# Side-chain replacements in a minibinder against U1 small nuclear ribonucleoprotein A

The target was the RNA recognition motif of human U1 small nuclear ribonucleoprotein A: HTIYINNLNEKIKKDELKKSLYAIFSQFGQILDILVSRSLKMRGQAFVIFKEVSSATNALRSMQGFPFYDKPMRIQYAKT

The starting design was a 65-residue minibinder: SELAELKDDLKIYQNLEKQVKKALKEAEAGDGSESIKRMIKNYKKQLKYIKKMIKQLKKEIKALQ

Folding the sequences together gives this model.
């Protein structure tokens, strides 16, 4: 029930990025948490944790390549 | 405060609307391929959702003022 997103705009501050991700992904269901790191390895990446697996599936299908701060999102199911 | 949080949310959705409108305009100027048509349909769907959220937030903000 977790999606992994990369290719996010690295110029956007952590708090703004989290709020914007909540705003657009909440349409697919209840979000338990969004994990964002500005570390060198984790920049431009986020995890969105949904309550329901179906929400994650719908989000991945609907938002693949969605323009977000001038960059298309790249979305995958998280391995764990 | 509740009002300040609603205003912050409104600003976030308004920024998203601007981004999607830009992407939609660029896609509509494209070559009309099936992949471009699918992008246009999805952008219009997302724009409709975003506009609905903006309308709801403006109504809630007005009710608190």
């Amino acid at each position: 029930h977790t999606i992994y997103i990369n290719n996010l705009n690295e110029k956007i501050k952590k708090d703004e990025l989290k709020k914007s991700l909540y705003a657009i992904f909440s349409q697919f269901g209840q979000i338990l948490d969004i994990l964002v790191s500005r570390s060198l390895k984790m920049r431009g990446q986020a995890f969105v944790i949904f309550k329901e697996v179906s929400s994650a599936t719908n989000a991945l299908r609907s938002m693949q390549g969605f323009p977000f701060y001038d960059k298309p999102m790249r979305i995958q199911y998280a391995k764990t | 405060s509740e009002l300040a949080e609603l205003k912050d949310d409104l600003k976030i959705y308004q920024n998203l609307e601007k981004q999607v409108k830009k992407a939609l305009k660029e896609a509509e100027a494209g070559d009309g391929s099936e992949s471009i048509k699918r992008m246009i349909k999805n952008y219009k769907k997302q724009l409709k959702y975003i506009k609905k959220m903006i309308k709801q937030l403006k109504k809630e903000i007005k009710a608190l003022q």

The site combined a helical surface of the target, including E16, K19, A23, I24, Q27 and M63, with strand residues F66, P67 and F68 and loop residues Y69 and D70. Two binder helices covered this largely nonpolar patch and its charged margins. All structures and binding effects were computed estimates that would require experimental confirmation. Each mutant was made from, and compared with, the current lead, initially the starting design.

## Q46S and Y49N

In binder helix 2, Q46 hydrogen-bonded to target Q27 and lay against M63 and F66, while Y49 bonded to the target A23 backbone and touched I24 and Q27. Predicted binding after both replacements was on par with that of the current lead, which was retained. The mutant could not be placed reliably, leaving its tolerance of two shorter polar side chains unexplained.

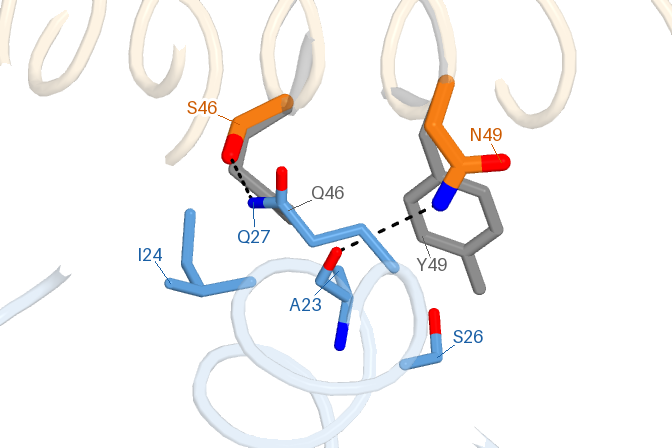
Q46S and Y49N near target A23, I24, S26 and Q27, with the old binder superimposed on the new pose (old side chains gray, new orange, target blue). These views use one predicted model apiece and draw its polar contacts as dashes; the discussion ignores those that don't recur across predictions.

## Y13F

Y13, in binder helix 1, rested on target A23 and hydrogen-bonded to its backbone. With Y13F, the binder was predicted to rank alongside the current lead, and the replacement was not adopted. Although the new pose was uncertain, the result suggested that the hydroxyl added little while the ring remained.

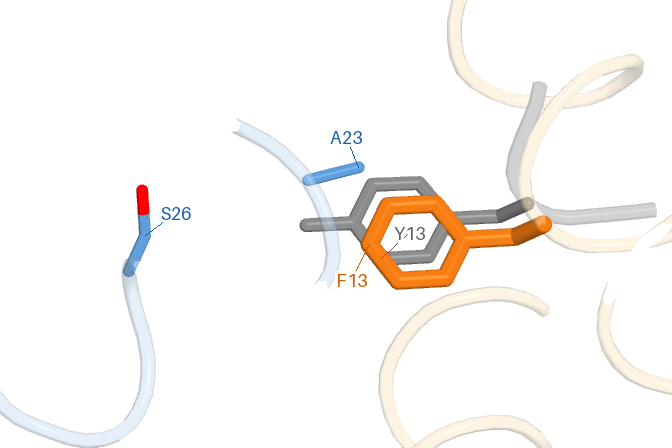
Y13F beside target A23 and S26.

## Q19W, K22H, A23E and Y49Q

In helix 1, binder Q19 contacted target Y69 and bonded to its backbone, K22 formed a salt bridge with target D70, and binder A23 touched target P67. Binder Y49 met the target's helical surface. The mutant's modelled grip was looser than before, and it was discarded. No dependable pose emerged. Weakening the salt bridge or putting a carboxylate against proline may have contributed, but neither was tested alone.

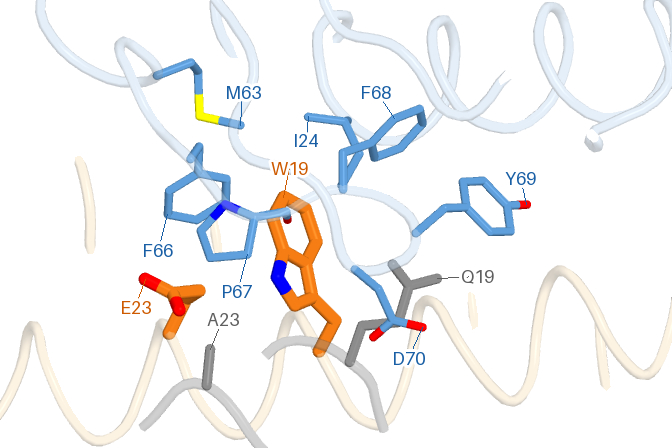
Q19W and A23E with target I24, M63 and F66 through D70.

## K11R, Q14K, E28Q and M53Q

Binder K11, Q14 and E28 in helix 1 and M53 in helix 2 had no persistent target contacts. With all four replacements included, the binder was expected to outbind the current lead by a wide margin, and it became the new lead. Only R11 gained a partner, forming a salt bridge with target E16 despite the nearby positive charge of target K19. Arginine's longer reach plausibly helped, although its contribution could not be separated from those of the other three.

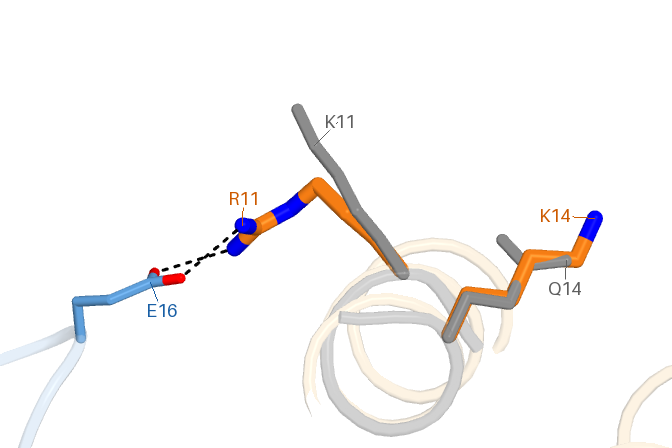
K11R and Q14K with target E16.

## N15M, Y43W, Q46I and Y49L

Binder N15 in helix 1 grazed target Y69, and Y43 in helix 2 covered target F66 and P67. Q46 hydrogen-bonded to target Q27, and Y49 to target A23 and S26. Introduced together, the replacements severely compromised computed affinity and were rejected. The new contacts could not be assigned. Crowding by tryptophan and branched isoleucine was one possible cause.

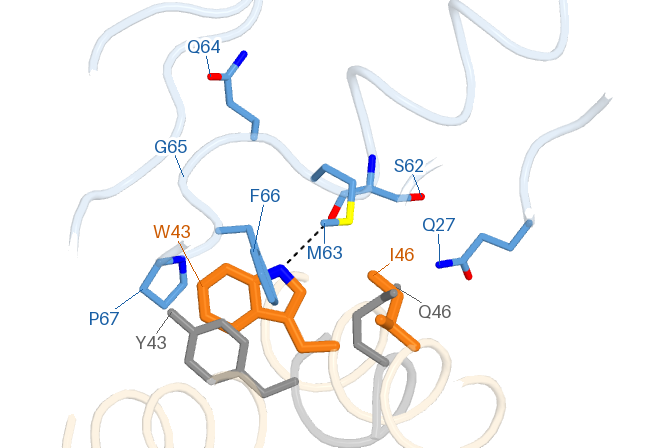
Y43W and Q46I with target Q27 and S62 through P67.

## I12T, Y13A, V20M and Q46N

Along helix 1, binder I12 lay against target K19 and S20, Y13 against target A23, and V20 against target F66, which binder Q46 also touched. The combination was a large predicted loss for binding and was dropped. Without a trustworthy pose, reduced nonpolar packing at positions 12 and 13 remained only a candidate explanation.

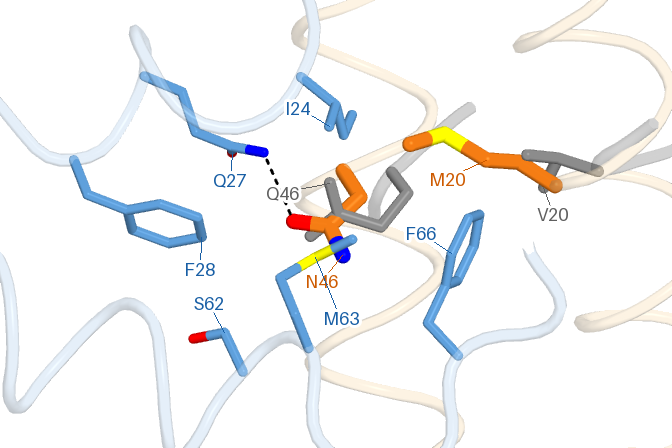
Q46N and V20M among target I24, Q27, M63 and F66.

## L16P and Y49F

Binder L16, within helix 1, contacted target F68, while Y49 engaged target A23, I24, S26 and Q27. Modelled binding after these replacements was far worse than that of the current lead, which stood. P16 touched target I24, and F49 kept only target Q27. Binder Q19 and K22 lost their hold on target Y69 and D70, although binder D9, I12 and N15 gained contacts with target K19, E16 and the Y69 backbone, respectively. Proline lacks the amide hydrogen that a helix needs, making distortion a likely cause, though Y49F could have contributed.

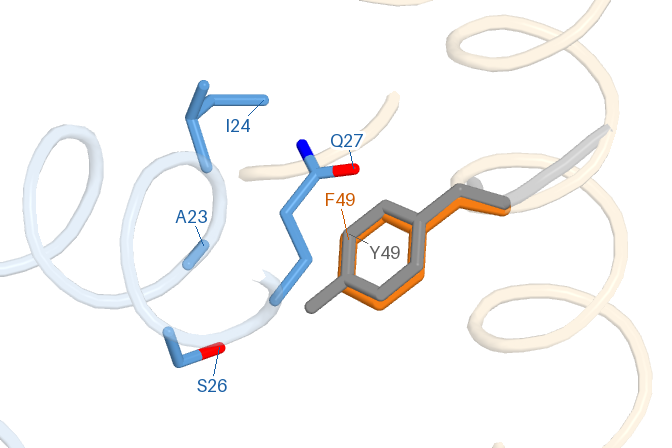
Y49F with target A23, I24, S26 and Q27.

## Q19R and Q46F

Binder Q19 and Q46 hydrogen-bonded to the target's Y69 backbone and Q27, respectively. With Q19R and Q46F, the binder was predicted to rank below the current lead and was set aside. The pose changed, so that R19 bonded to target S26 and touched Q27, while F46 lay among target I24, F66, F68 and Y69. The added ring may have drawn the binder into a less favorable arrangement, or the added charge may have fitted poorly.

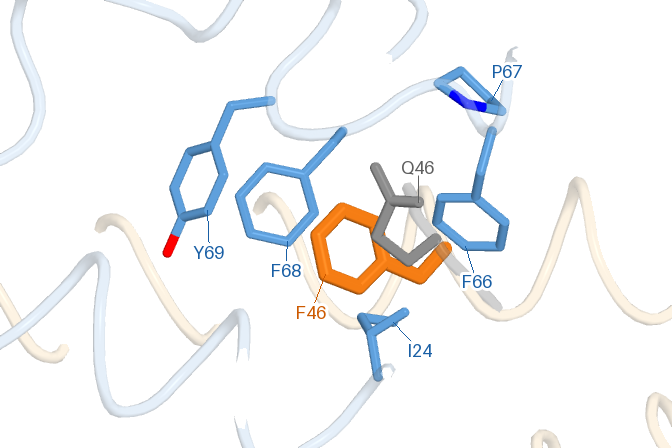
Q46F among target I24 and F66 through Y69, with the old binder superimposed on the new pose.

## G30A and M39K

Neither G30 in the binder's loop nor M39 in helix 2 consistently touched the target. This mutant's predicted grip was slightly tighter than before, and both replacements were carried forward. The new residues also lacked lasting contacts, so any benefit was presumably indirect, perhaps from a stiffer loop or a more polar surface.

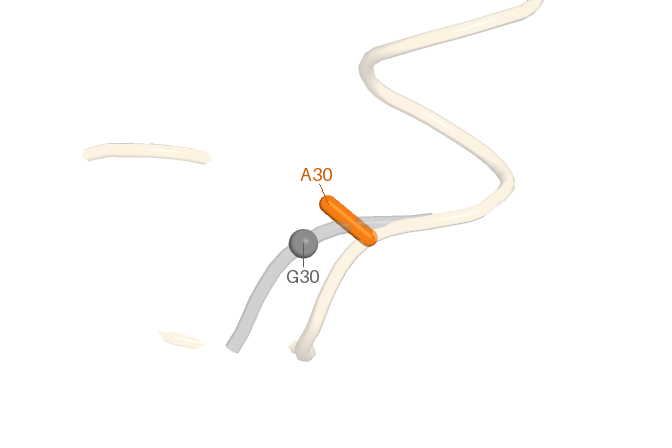
G30A, with no target residue near enough to draw.

## Q19K and Q46M

Binder Q19 still engaged target Y69, and Q46 still met target Q27, M63 and F66. As long as both replacements were present, the binder was expected to underperform the current lead greatly, and neither was kept. In an altered pose, binder K19 bonded to target S26, and M46 contacted target I24, F66 and F68. The resemblance to Q19R with Q46F suggested that pairing a cation at 19 with a hydrophobe at 46 disfavored the original arrangement.

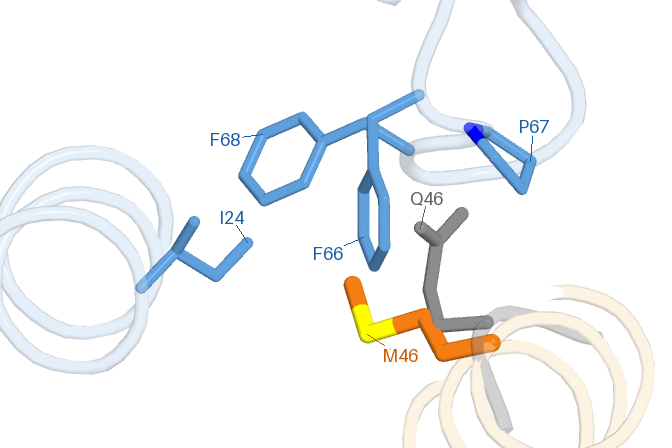
Q46M near target I24, F66, P67 and F68, with the old binder superimposed on the new pose.

## D9E

D9, in binder helix 1, had no stable partner on the target. Introduced alone, D9E improved computed affinity and entered the current lead. E9 had no stable partner either, so contacts did not explain the gain. Glutamate favors helices more than aspartate does and may have steadied this one without altering its charge.

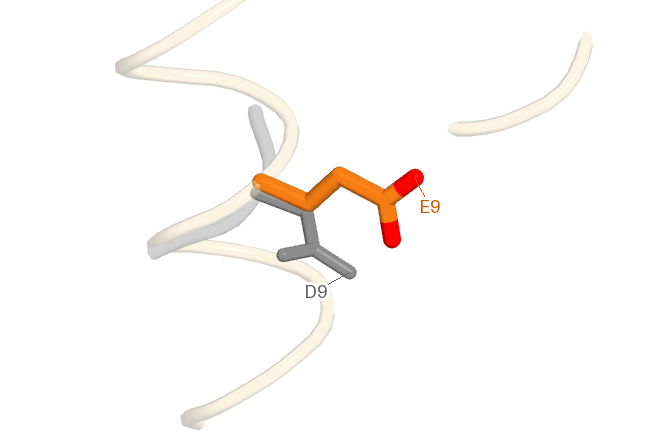
D9E, with no target residue within drawing distance.

## I50L

Binder I50, in helix 2, rested against target I24. I50L was predicted to be binding-neutral and was not retained. L50 only brushed I24, binder L16 gained contact with target S20, and binder A23 lost target P67. These small packing changes may have offset one another.

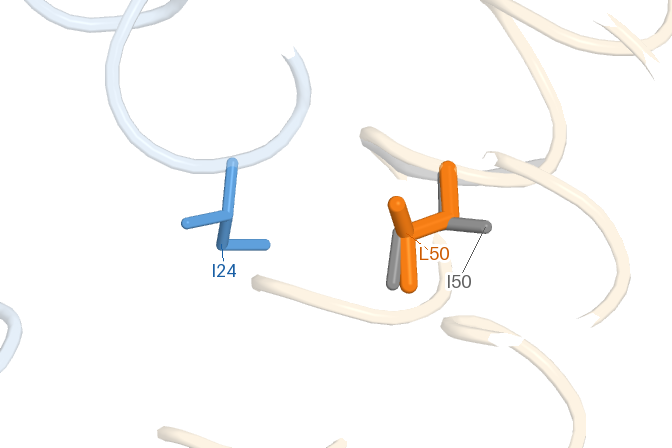
I50L beside target I24.

## Q19L

Binder Q19 lay against target Y69 and bonded to its backbone. Computed binding after Q19L was comparable to that of the current lead, which remained in place. L19 touched target A23 in a different pose. Glutamine therefore seemed to help specify the binder's orientation without being essential to predicted affinity.

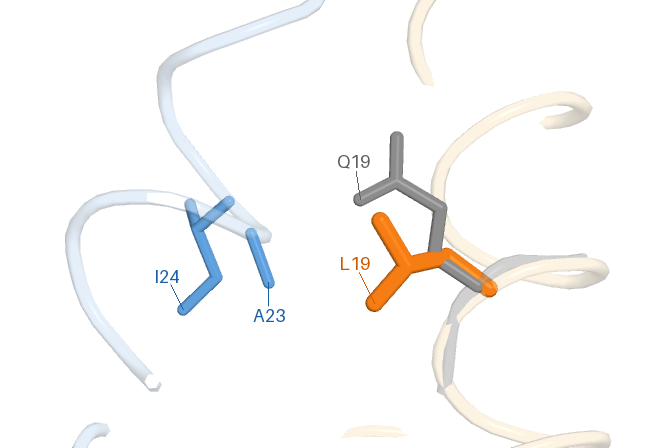
Q19L near target A23 and I24, with the old binder superimposed on the new pose.

## Y43I

Binder Y43, in helix 2, lay over target F66 and P67. With Y43I, the binder was predicted to rank above the current lead and succeeded it. I43 made only glancing contact with F66, so added packing could not account for the gain. A smaller side chain may have let neighboring residues settle more comfortably.

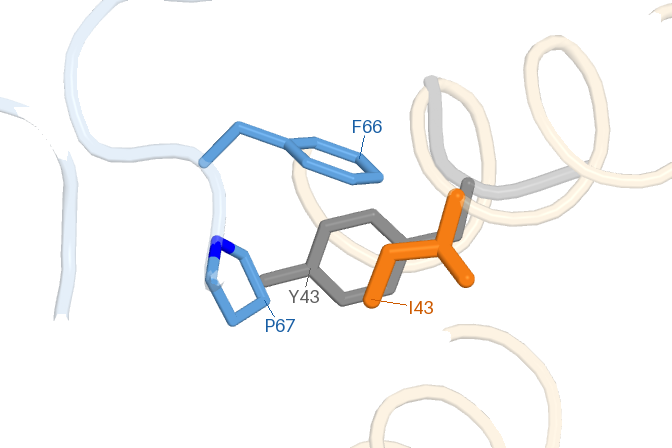
Y43I beside target F66 and P67.

## The resulting design and the target's preferences

The best design carried D9E, K11R, Q14K, E28Q, G30A, M39K, Y43I and M53Q: SELAELKDELRIYKNLEKQVKKALKEAQAADGSESIKRKIKNIKKQLKYIKKQIKQLKKEIKALQ

It was predicted to bind far better than the starting design. Its confidently modelled interface preserved most original contacts and also included a salt bridge from binder D8 to target K19 and a hydrogen bond from binder N15 to target Y69.

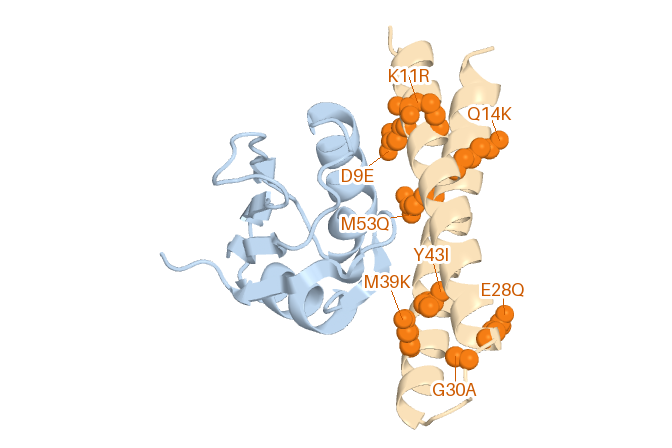
The final complex, with the target pale blue, the binder pale orange and side chains differing from the start as orange spheres.

The predictions favored keeping the central interface and refining its surroundings. Nonpolar binder residues I12, L16, V20, A23 and I50 covered target K19, F68, F66, P67 and I24, respectively. Aromatic residues at binder positions 13 and 49 met the helical surface, while Q19, N42 and Q46 supplied hydrogen-bonding amides. At the margins, binder D8, R11 and K22 complemented the charges of target K19, E16 and D70. Glutamate at 9 and isoleucine at 43 gave the only individually isolated gains in predicted binding.

Some latitude remained, since Y13F, Q19L, I50L and the Q46S and Y49N pair left predicted binding about level. The predictions disfavored combinations that put proline in helix 1, shrank positions 12 and 13, paired a cation at 19 with a hydrophobe at 46, or otherwise replaced many contacting residues at once.